Student: The target is bacterial peptide deformylase: MAVRKILTIPDPVLYQKAEPVAKFDRKLRGLARDMFETMYEASGVGLAAVQIGVLQRLLVIDLEDQGFIKGVFINPEVLEVSEEMQEGEEGCLSVPGLSVPHPRPRWVKIGYQDLNGTKRTVEGEMLLARAFLHEMDHLDGKVFVDQLEPDMKLEFAEDIERIKAGKPPRESKKPAYRRARSA

The starting minibinder is: MEERPEYTVYMKNFVIELYAYEDEEGRDLVEIVVRLKDGSVYSEIFGLEGFLEKGREFLRENIEASESFIKNLLAIALLILEGKGPHEYLKF

This is the structural model for those sequences.
Amino acid sequence: MAVRKILTIPDPVLYQKAEPVAKFDRKLRGLARDMFETMYEASGVGLAAVQIGVLQRLLVIDLEDQGFIKGVFINPEVLEVSEEMQEGEEGCLSVPGLSVPHPRPRWVKIGYQDLNGTKRTVEGEMLLARAFLHEMDHLDGKVFVDQLEPDMKLEFAEDIERIKAGKPPRESKKPAYRRARSA
Amino acid sequence: MEERPEYTVYMKNFVIELYAYEDEEGRDLVEIVVRLKDGSVYSEIFGLEGFLEKGREFLRENIEASESFIKNLLAIALLILEGKGPHEYLKF
Repeated sequence: MAVRKILTIPDPVLYQKAEPVAKFDRKLRGLARDMFETMYEASGVGLAAVQIGVLQRLLVIDLEDQGFIKGVFINPEVLEVSEEMQEGEEGCLSVPGLSVPHPRPRWVKIGYQDLNGTKRTVEGEMLLARAFLHEMDHLDGKVFVDQLEPDMKLEFAEDIERIKAGKPPRESKKPAYRRARSA
Repeated sequence: MEERPEYTVYMKNFVIELYAYEDEEGRDLVEIVVRLKDGSVYSEIFGLEGFLEKGREFLRENIEASESFIKNLLAIALLILEGKGPHEYLKF
């Protein structure tokens, strides 16, 4: 059976640093397959091995429906980031039900190994840059809600504590009373 | 009351903001706002019909950017038009 349990805050494993992958074998391929299946079952577009309790430097992304890429990224490292920034909603499978505005570099260059251990590089921008940096934070034991700017931390503090207690966040109002712009 | 954009990207020579709206029938709309260094602001509101062509034309008229940048920005705007704004659509 391929679907794994996704760990949620405050599970202590989420705060641990993952170890490099040394063996590029069938078990690694099976793990990557399980991660994709787990991600799809949860309706996610990215997943780090730490989120399923595996402390290895492995992440998967599938953003093909959004016009980006799908892949397995092993032993990833940030080679370069833009000075240009983006701000947009970020959510995490390990912080269920919460989406918070969060800044990220607009563009990133990543070095990684594929499933054969071959060294490669990839560039990501906008949504893909966010996905890479989000998943790589997990590999370093970082959860994005702990990295929010102070005003966002205060605004969402109750929701975060609810999630740690196994409760859904408070009902989010869509910023829904918007006027259509007239000429 | 100030509305917050759903997405903002800060480029060297311009800033782009995406705002989500609904029309009277509850259909999703997106506003693309371009803010230039000189203080000029250009904006246009789009519905889903013909968005990729119309949005691309608007951006090409108002900013200098790579085809990749424009494509990726429009992809985010399209998520707004499909009602997938601050919802749990994209989770990592």

How does it sit?

Tutor: Every structure and binding outcome here is computed, not measured. The binder's first strand pairs with target Met85 and Glu87, and its second helix lies against target Phe68, Glu125 and Met126. Its terminal Phe92 nestles among target Val45, Glu90, Arg130, Ala131 and His134. This design is our first parent, the running best against which each round is judged.

Student: Should I prioritize tyrosine 21 to arginine with asparagine 72 to aspartate?

Tutor: No, predicted binding falls, so the parent stays. Arg21 trades packing on target Arg178 and Arg179 for a like charge near Arg178. Asp72 puts negative charge beside target Glu125, which loses its hydrogen bonds to binder positions 68 and 72. Either repulsion could contribute.

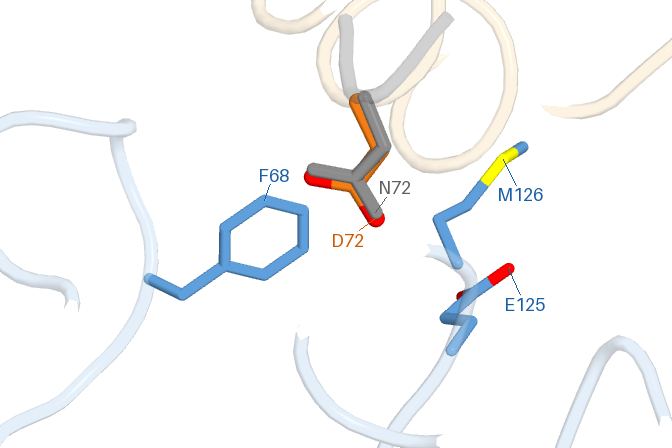
Asparagine 72 to aspartate, old side chain gray and new orange, with target Phe68, Glu125 and Met126 in blue. Dashes in these pictures mark polar contacts in a single prediction; some don't hold up in repeat predictions, and the text doesn't count them.

Student: Does tyrosine 21 to arginine with phenylalanine 92 to tyrosine weaken or strengthen binding?

Tutor: Neither; predicted binding is steady, and the parent stays. Tyr92 keeps phenylalanine's packing, though the backbone hydrogen bond to target Gln51 goes. Arg21 only grazes target Arg178 and Ala180.

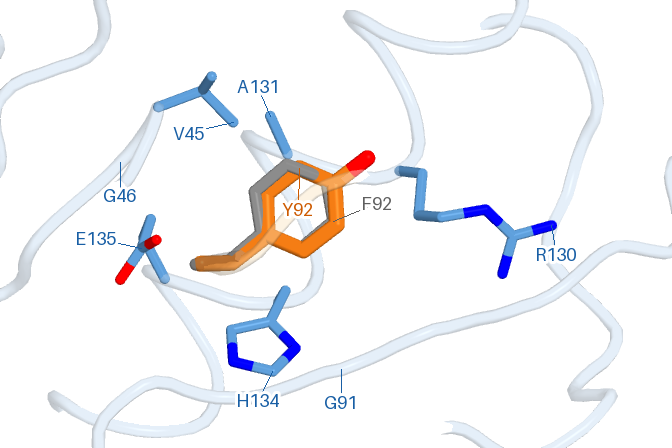
Phenylalanine 92 to tyrosine, near target Val45, Arg130 and His134.

Student: Will the target be bound less tightly after tyrosine 10 to arginine, lysine 84 to proline and glutamate 88 to lysine?

Tutor: No, more tightly in the prediction, making this the parent. Arg10 keeps the backbone pairing with target Met85 but loses tyrosine's packing there. Binder positions 84 and 88 make no lasting contact before or after, so the contacts don't explain the gain.

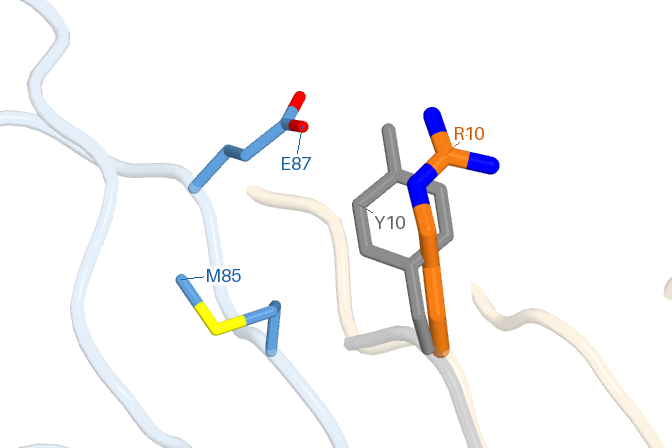
Tyrosine 10 to arginine, beside target Met85 and Glu87.

Student: Is tyrosine 21 to arginine with isoleucine 45 to threonine harmful or helpful?

Tutor: Roughly neutral in the model, and neither is kept. Both positions stop packing against target Tyr177, suggesting that contact is dispensable.

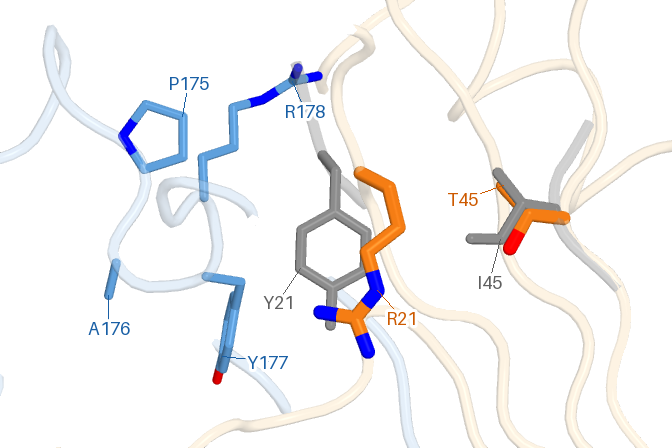
Tyrosine 21 to arginine and isoleucine 45 to threonine, with target Tyr177 and Arg178.

Student: How would you sort lysine 12 to leucine with leucine 90 to tyrosine: stronger, weaker or unchanged?

Tutor: Much weaker by prediction, so both are dropped. Binder position 12 still skims target Glu84, and Tyr90 meets target Val45, Gln66 and Leu127 as leucine does. The ring may fit poorly, but these unchanged partners don't establish a cause.

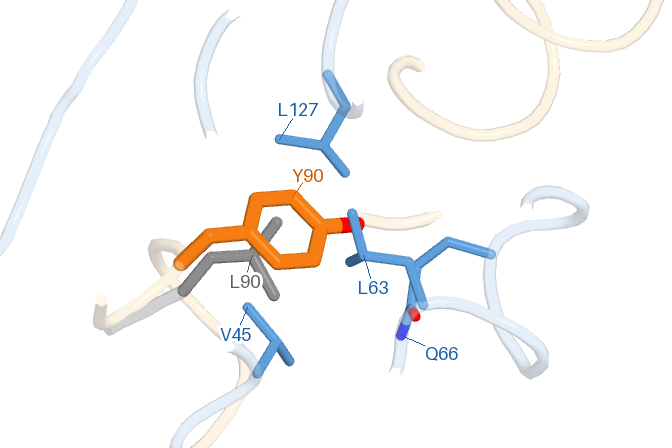
Leucine 90 to tyrosine, among target Val45, Leu63, Gln66 and Leu127.

Student: Should I prioritize tyrosine 19 to phenylalanine?

Tutor: No particular reason; predicted binding is unchanged, and tyrosine stays. Removing the hydroxyl takes this residue from no stable contact to merely brushing target Arg178.

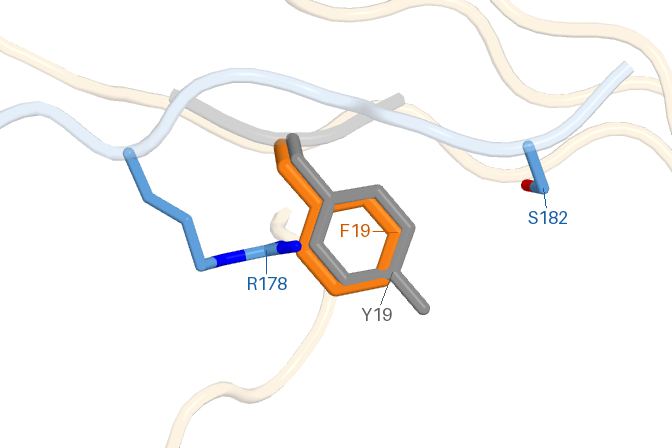
Tyrosine 19 to phenylalanine, with target Arg178 and Ser182.

Student: Does proline 84 to glutamate weaken or strengthen binding?

Tutor: Neither, as modelled, so proline stays. It has no steady partner, and glutamate only just reaches target Lys174. Binder Ile45 gains packing on target Arg181 without evident benefit.

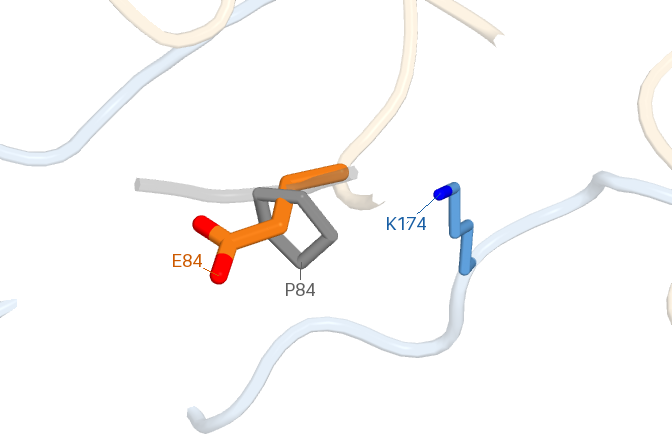
Proline 84 to glutamate, with target Lys174.

Student: Will the target be bound less tightly after phenylalanine 92 to glutamine?

Tutor: No, about equally tightly by prediction; the parent stands. Glutamine loses packing on target Val45, Glu90 and Arg130, but hydrogen-bonds to the backbone of target Ala131. Its own backbone still holds target Gly91, Leu93 and His134, and adds Gln51. Polar contacts may compensate for the ring.

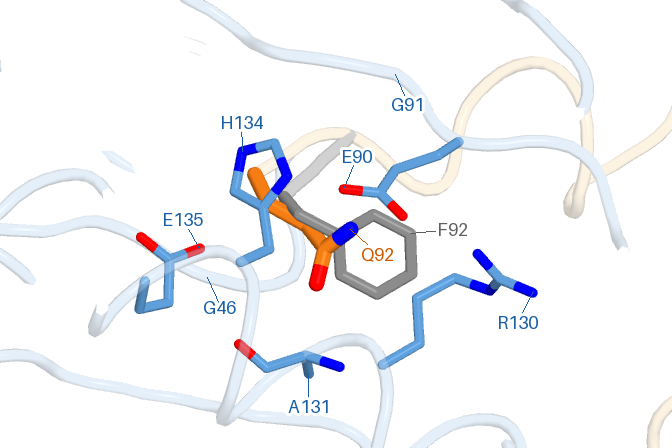
Phenylalanine 92 to glutamine, near target Gly91, Ala131 and His134.

Student: Is asparagine 72 to serine harmful or helpful?

Tutor: Helpful, the prediction says, and it joins the parent. Serine keeps the hydrogen bond to target Glu125 and the packing on Phe68 and Met126, and now packs against Glu125 too. A smaller polar residue may let the helix settle better. Binder Glu31 also gains a salt bridge to target Arg181.

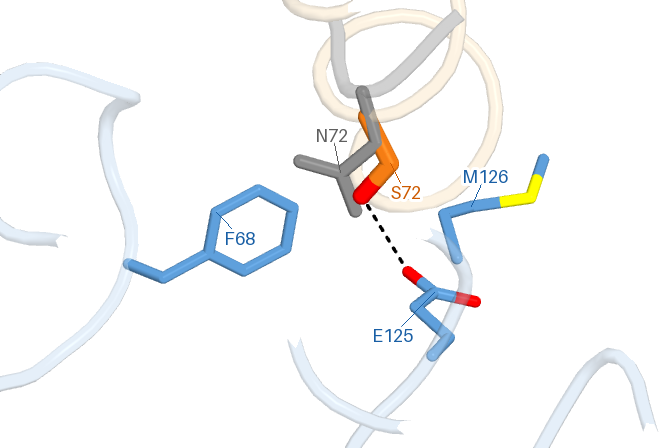
Asparagine 72 to serine, beside target Phe68, Glu125 and Met126.

Student: On this parent, is tyrosine 19 to phenylalanine stronger, weaker or unchanged?

Tutor: No change is predicted, so it isn't kept. Light contact with target Arg178 becomes packing on Arg181. Binder Asp28 gains a salt bridge to target Lys174 while binder Glu31 loses its own, perhaps an even trade.

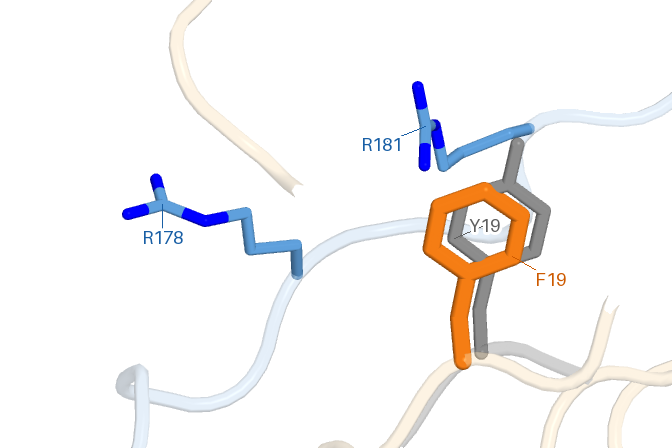
Tyrosine 19 to phenylalanine, with target Arg178 and Arg181.

Student: Should I prioritize alanine 20 to valine with serine 72 to tyrosine?

Tutor: No, predicted binding falls sharply; keep the parent. There, Ala20 has no regular target contact, while Ser72 sits against target Phe68, Glu125 and Met126. Tyrosine may be too bulky for that spot, but the variant cannot be placed reliably, and valine could contribute.

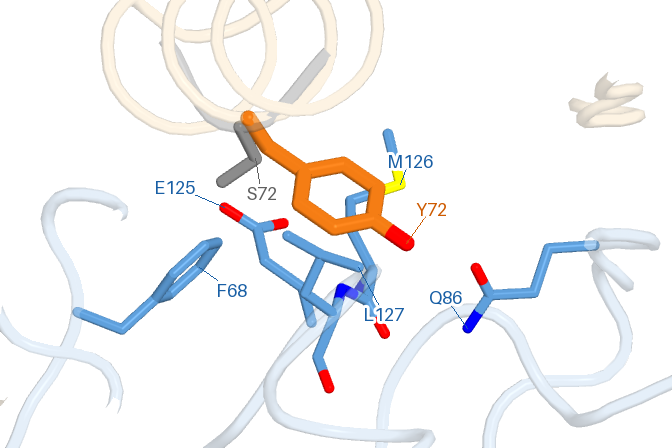
Serine 72 to tyrosine, laid onto the parent's pose, with target Phe68, Glu125 and Met126.

Student: Does lysine 91 to leucine with phenylalanine 92 to serine weaken or strengthen binding?

Tutor: It weakens predicted binding and is dropped. The pose shifts: Leu91 gives up lysine's backbone bond to target Val45 and takes phenylalanine's place, while Ser92 hydrogen-bonds to target Gln51, Glu135 and His138. Binder Ile76 and Leu79 come off target Leu127, possibly costing more than the new bonds repay.

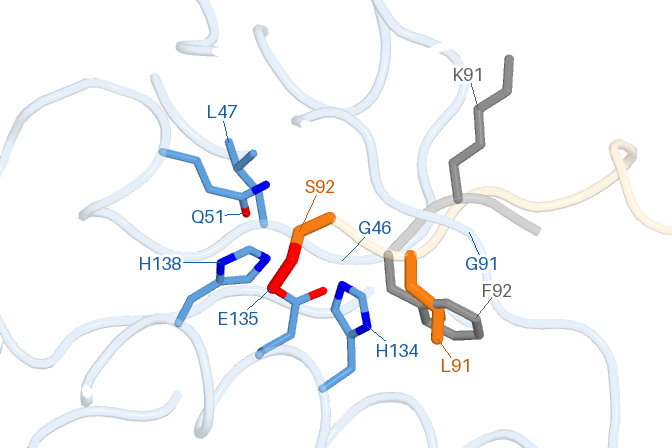
Lysine 91 to leucine and phenylalanine 92 to serine, near target Gln51, His134, Glu135 and His138.

Student: Will the target be bound less tightly after tyrosine 21 to glutamine?

Tutor: No, equally tightly as computed, and tyrosine stays. Packing on target Arg178 fades to glancing contacts, so the ring seems to contribute little.

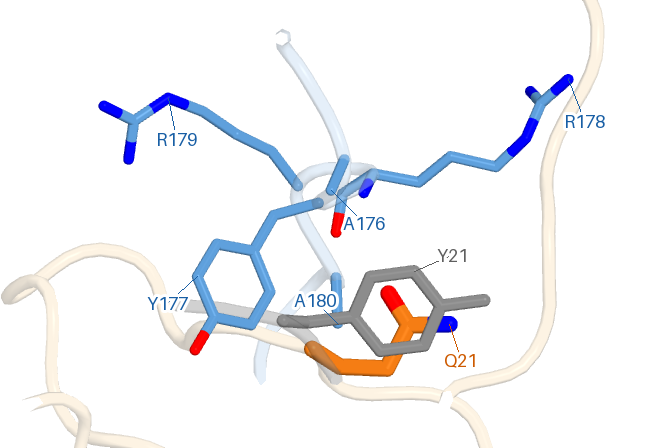
Tyrosine 21 to glutamine, with target Tyr177, Arg178 and Arg179.

Student: Is leucine 79 to methionine with proline 84 to valine harmful or helpful?

Tutor: Harmful in the model, so neither is kept. Met79 meets target Leu127 as leucine does, while Val84 loses proline's faint touch on target Lys174. Binder Glu31's salt bridge goes, but that happens in neutral rounds too, leaving the cause unclear.

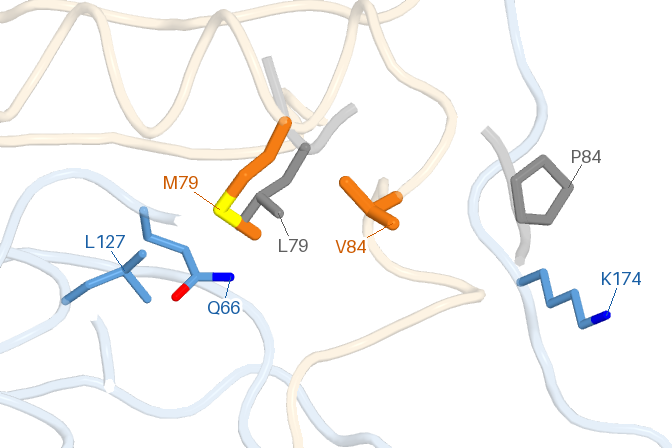
Leucine 79 to methionine and proline 84 to valine, with target Gln66, Leu127 and Lys174.

Student: Where does glutamate 22 to phenylalanine with serine 68 to asparagine belong: stronger, weaker or unchanged?

Tutor: Unchanged by prediction, so the parent remains. Phe22 rests on target Tyr177 just as glutamate does. Binder positions 68 and 72 lose their hydrogen bonds to target Glu125, perhaps offset by binder Lys71 bonding to the backbone of target Gly67.

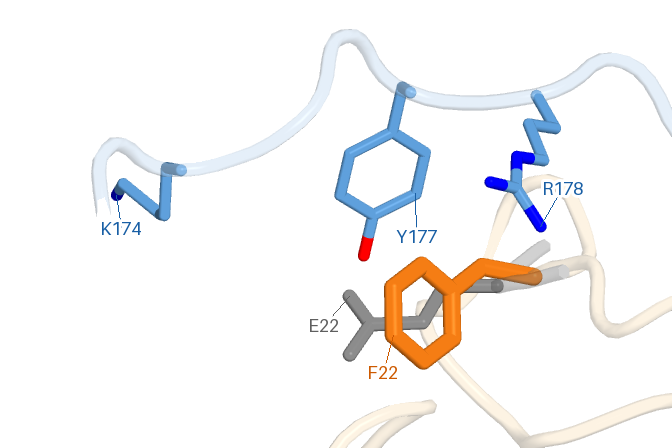
Glutamate 22 to phenylalanine, with target Lys174, Tyr177 and Arg178.

Student: Should I prioritize tyrosine 21 to arginine with phenylalanine 92 to tyrosine on this parent?

Tutor: No particular reason; expected binding holds level, and neither is adopted. Arg21 swaps packing on target Arg178 for a hydrogen bond to its backbone. Tyr92 preserves the ring's packing but loses the backbone bond to target His134.

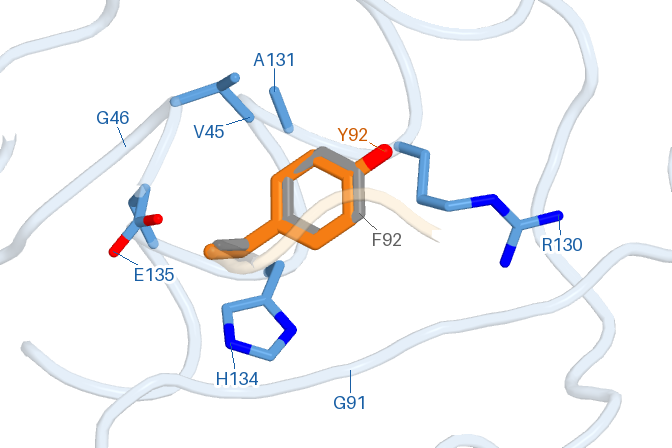
Phenylalanine 92 to tyrosine, among target Val45, Ala131 and His134.

Student: Does proline 86 to lysine with histidine 87 to leucine weaken or strengthen binding?

Tutor: It strengthens predicted binding, and both enter the parent. Unlike histidine, Leu87 packs against target Leu127, while binder position 86 still has no steady partner. The hydrophobic contact plausibly helps, though replacing proline could also reshape the helix. Elsewhere, binder Arg10 gains a salt bridge to target Glu87, and binder Ser72 lets go of target Glu125.

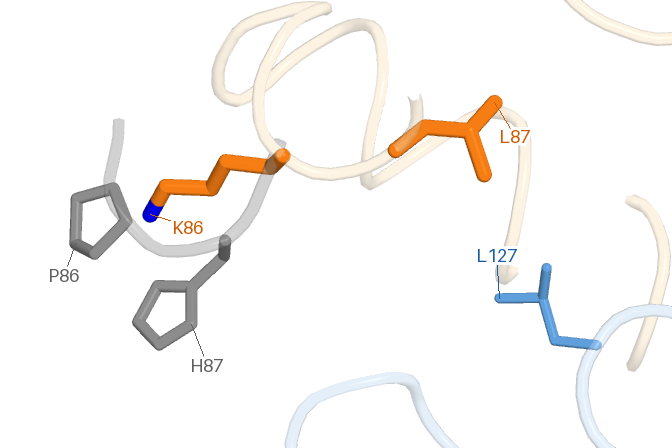
Histidine 87 to leucine and proline 86 to lysine, with target Leu127 and the old binder laid onto the new pose.

Student: Will the target be bound less tightly after methionine 11 to phenylalanine, glutamate 31 to aspartate and leucine 90 to valine?

Tutor: Yes, far less tightly by prediction, so the parent stays. Phe11 keeps methionine's target partners, Glu84 and Arg106, and Asp31 turns a slight contact with target Arg181 into a salt bridge. Val90 exchanges target Gln66 for Val45, while binder Leu87 and Tyr89 leave target Leu127 and Ser99, respectively. The shorter, branched valine may unsettle this stretch, but its effect isn't isolated.

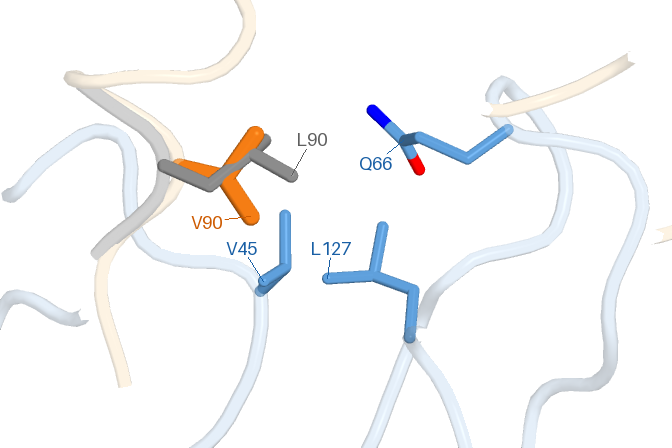
Leucine 90 to valine, among target Val45, Gln66 and Leu127.

Student: Which design comes out best overall?

Tutor: The current parent, predicted to bind far better than the start: MEERPEYTVRMKNFVIELYAYEDEEGRDLVEIVVRLKDGSVYSEIFGLEGFLEKGREFLRENIEASESFIKSLLAIALLILEGPGKLKYLKF

It carries tyrosine 10 to arginine, asparagine 72 to serine, lysine 84 to proline, proline 86 to lysine, histidine 87 to leucine and glutamate 88 to lysine.

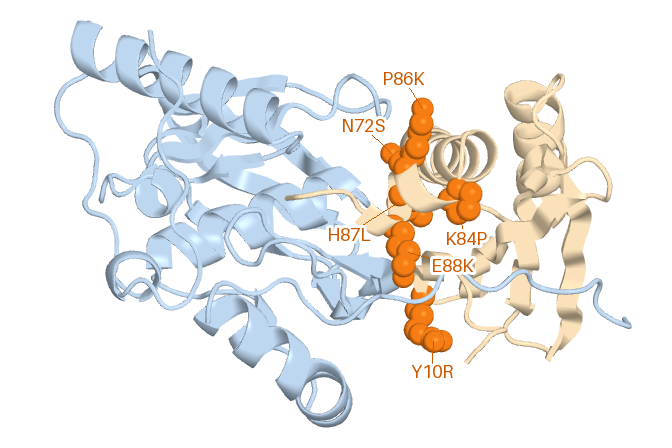
The final complex, target pale blue and binder pale orange, with side chains that differ from the start as orange spheres.

Student: What does this target want from a binder?

Tutor: The predictions favor backbone pairing from binder positions 8 and 10 to target Glu87 and Met85, and from 91 and 92 to target Val45 and Gly91. They favor hydrophobic cover over target Met126 and Leu127, supplied by binder Phe69, Ile76, Leu87 and Leu90, and a small polar residue at 72, where serine is the only mutation that helps when tried alone. Binder Arg10 and Lys88 end up in salt bridges with target Glu87 and Glu89, so positive charge seems suitable there.

Binder position 92 accepts phenylalanine, tyrosine or glutamine, and positions 19, 21 and 22, facing the target's tail, appear forgiving. The predictions argue against aspartate or tyrosine at 72, tyrosine or valine at 90, methionine at 79 with valine at 84, and changes at 91 and 92 that shift the pose, although each warning comes from mutations made in combination.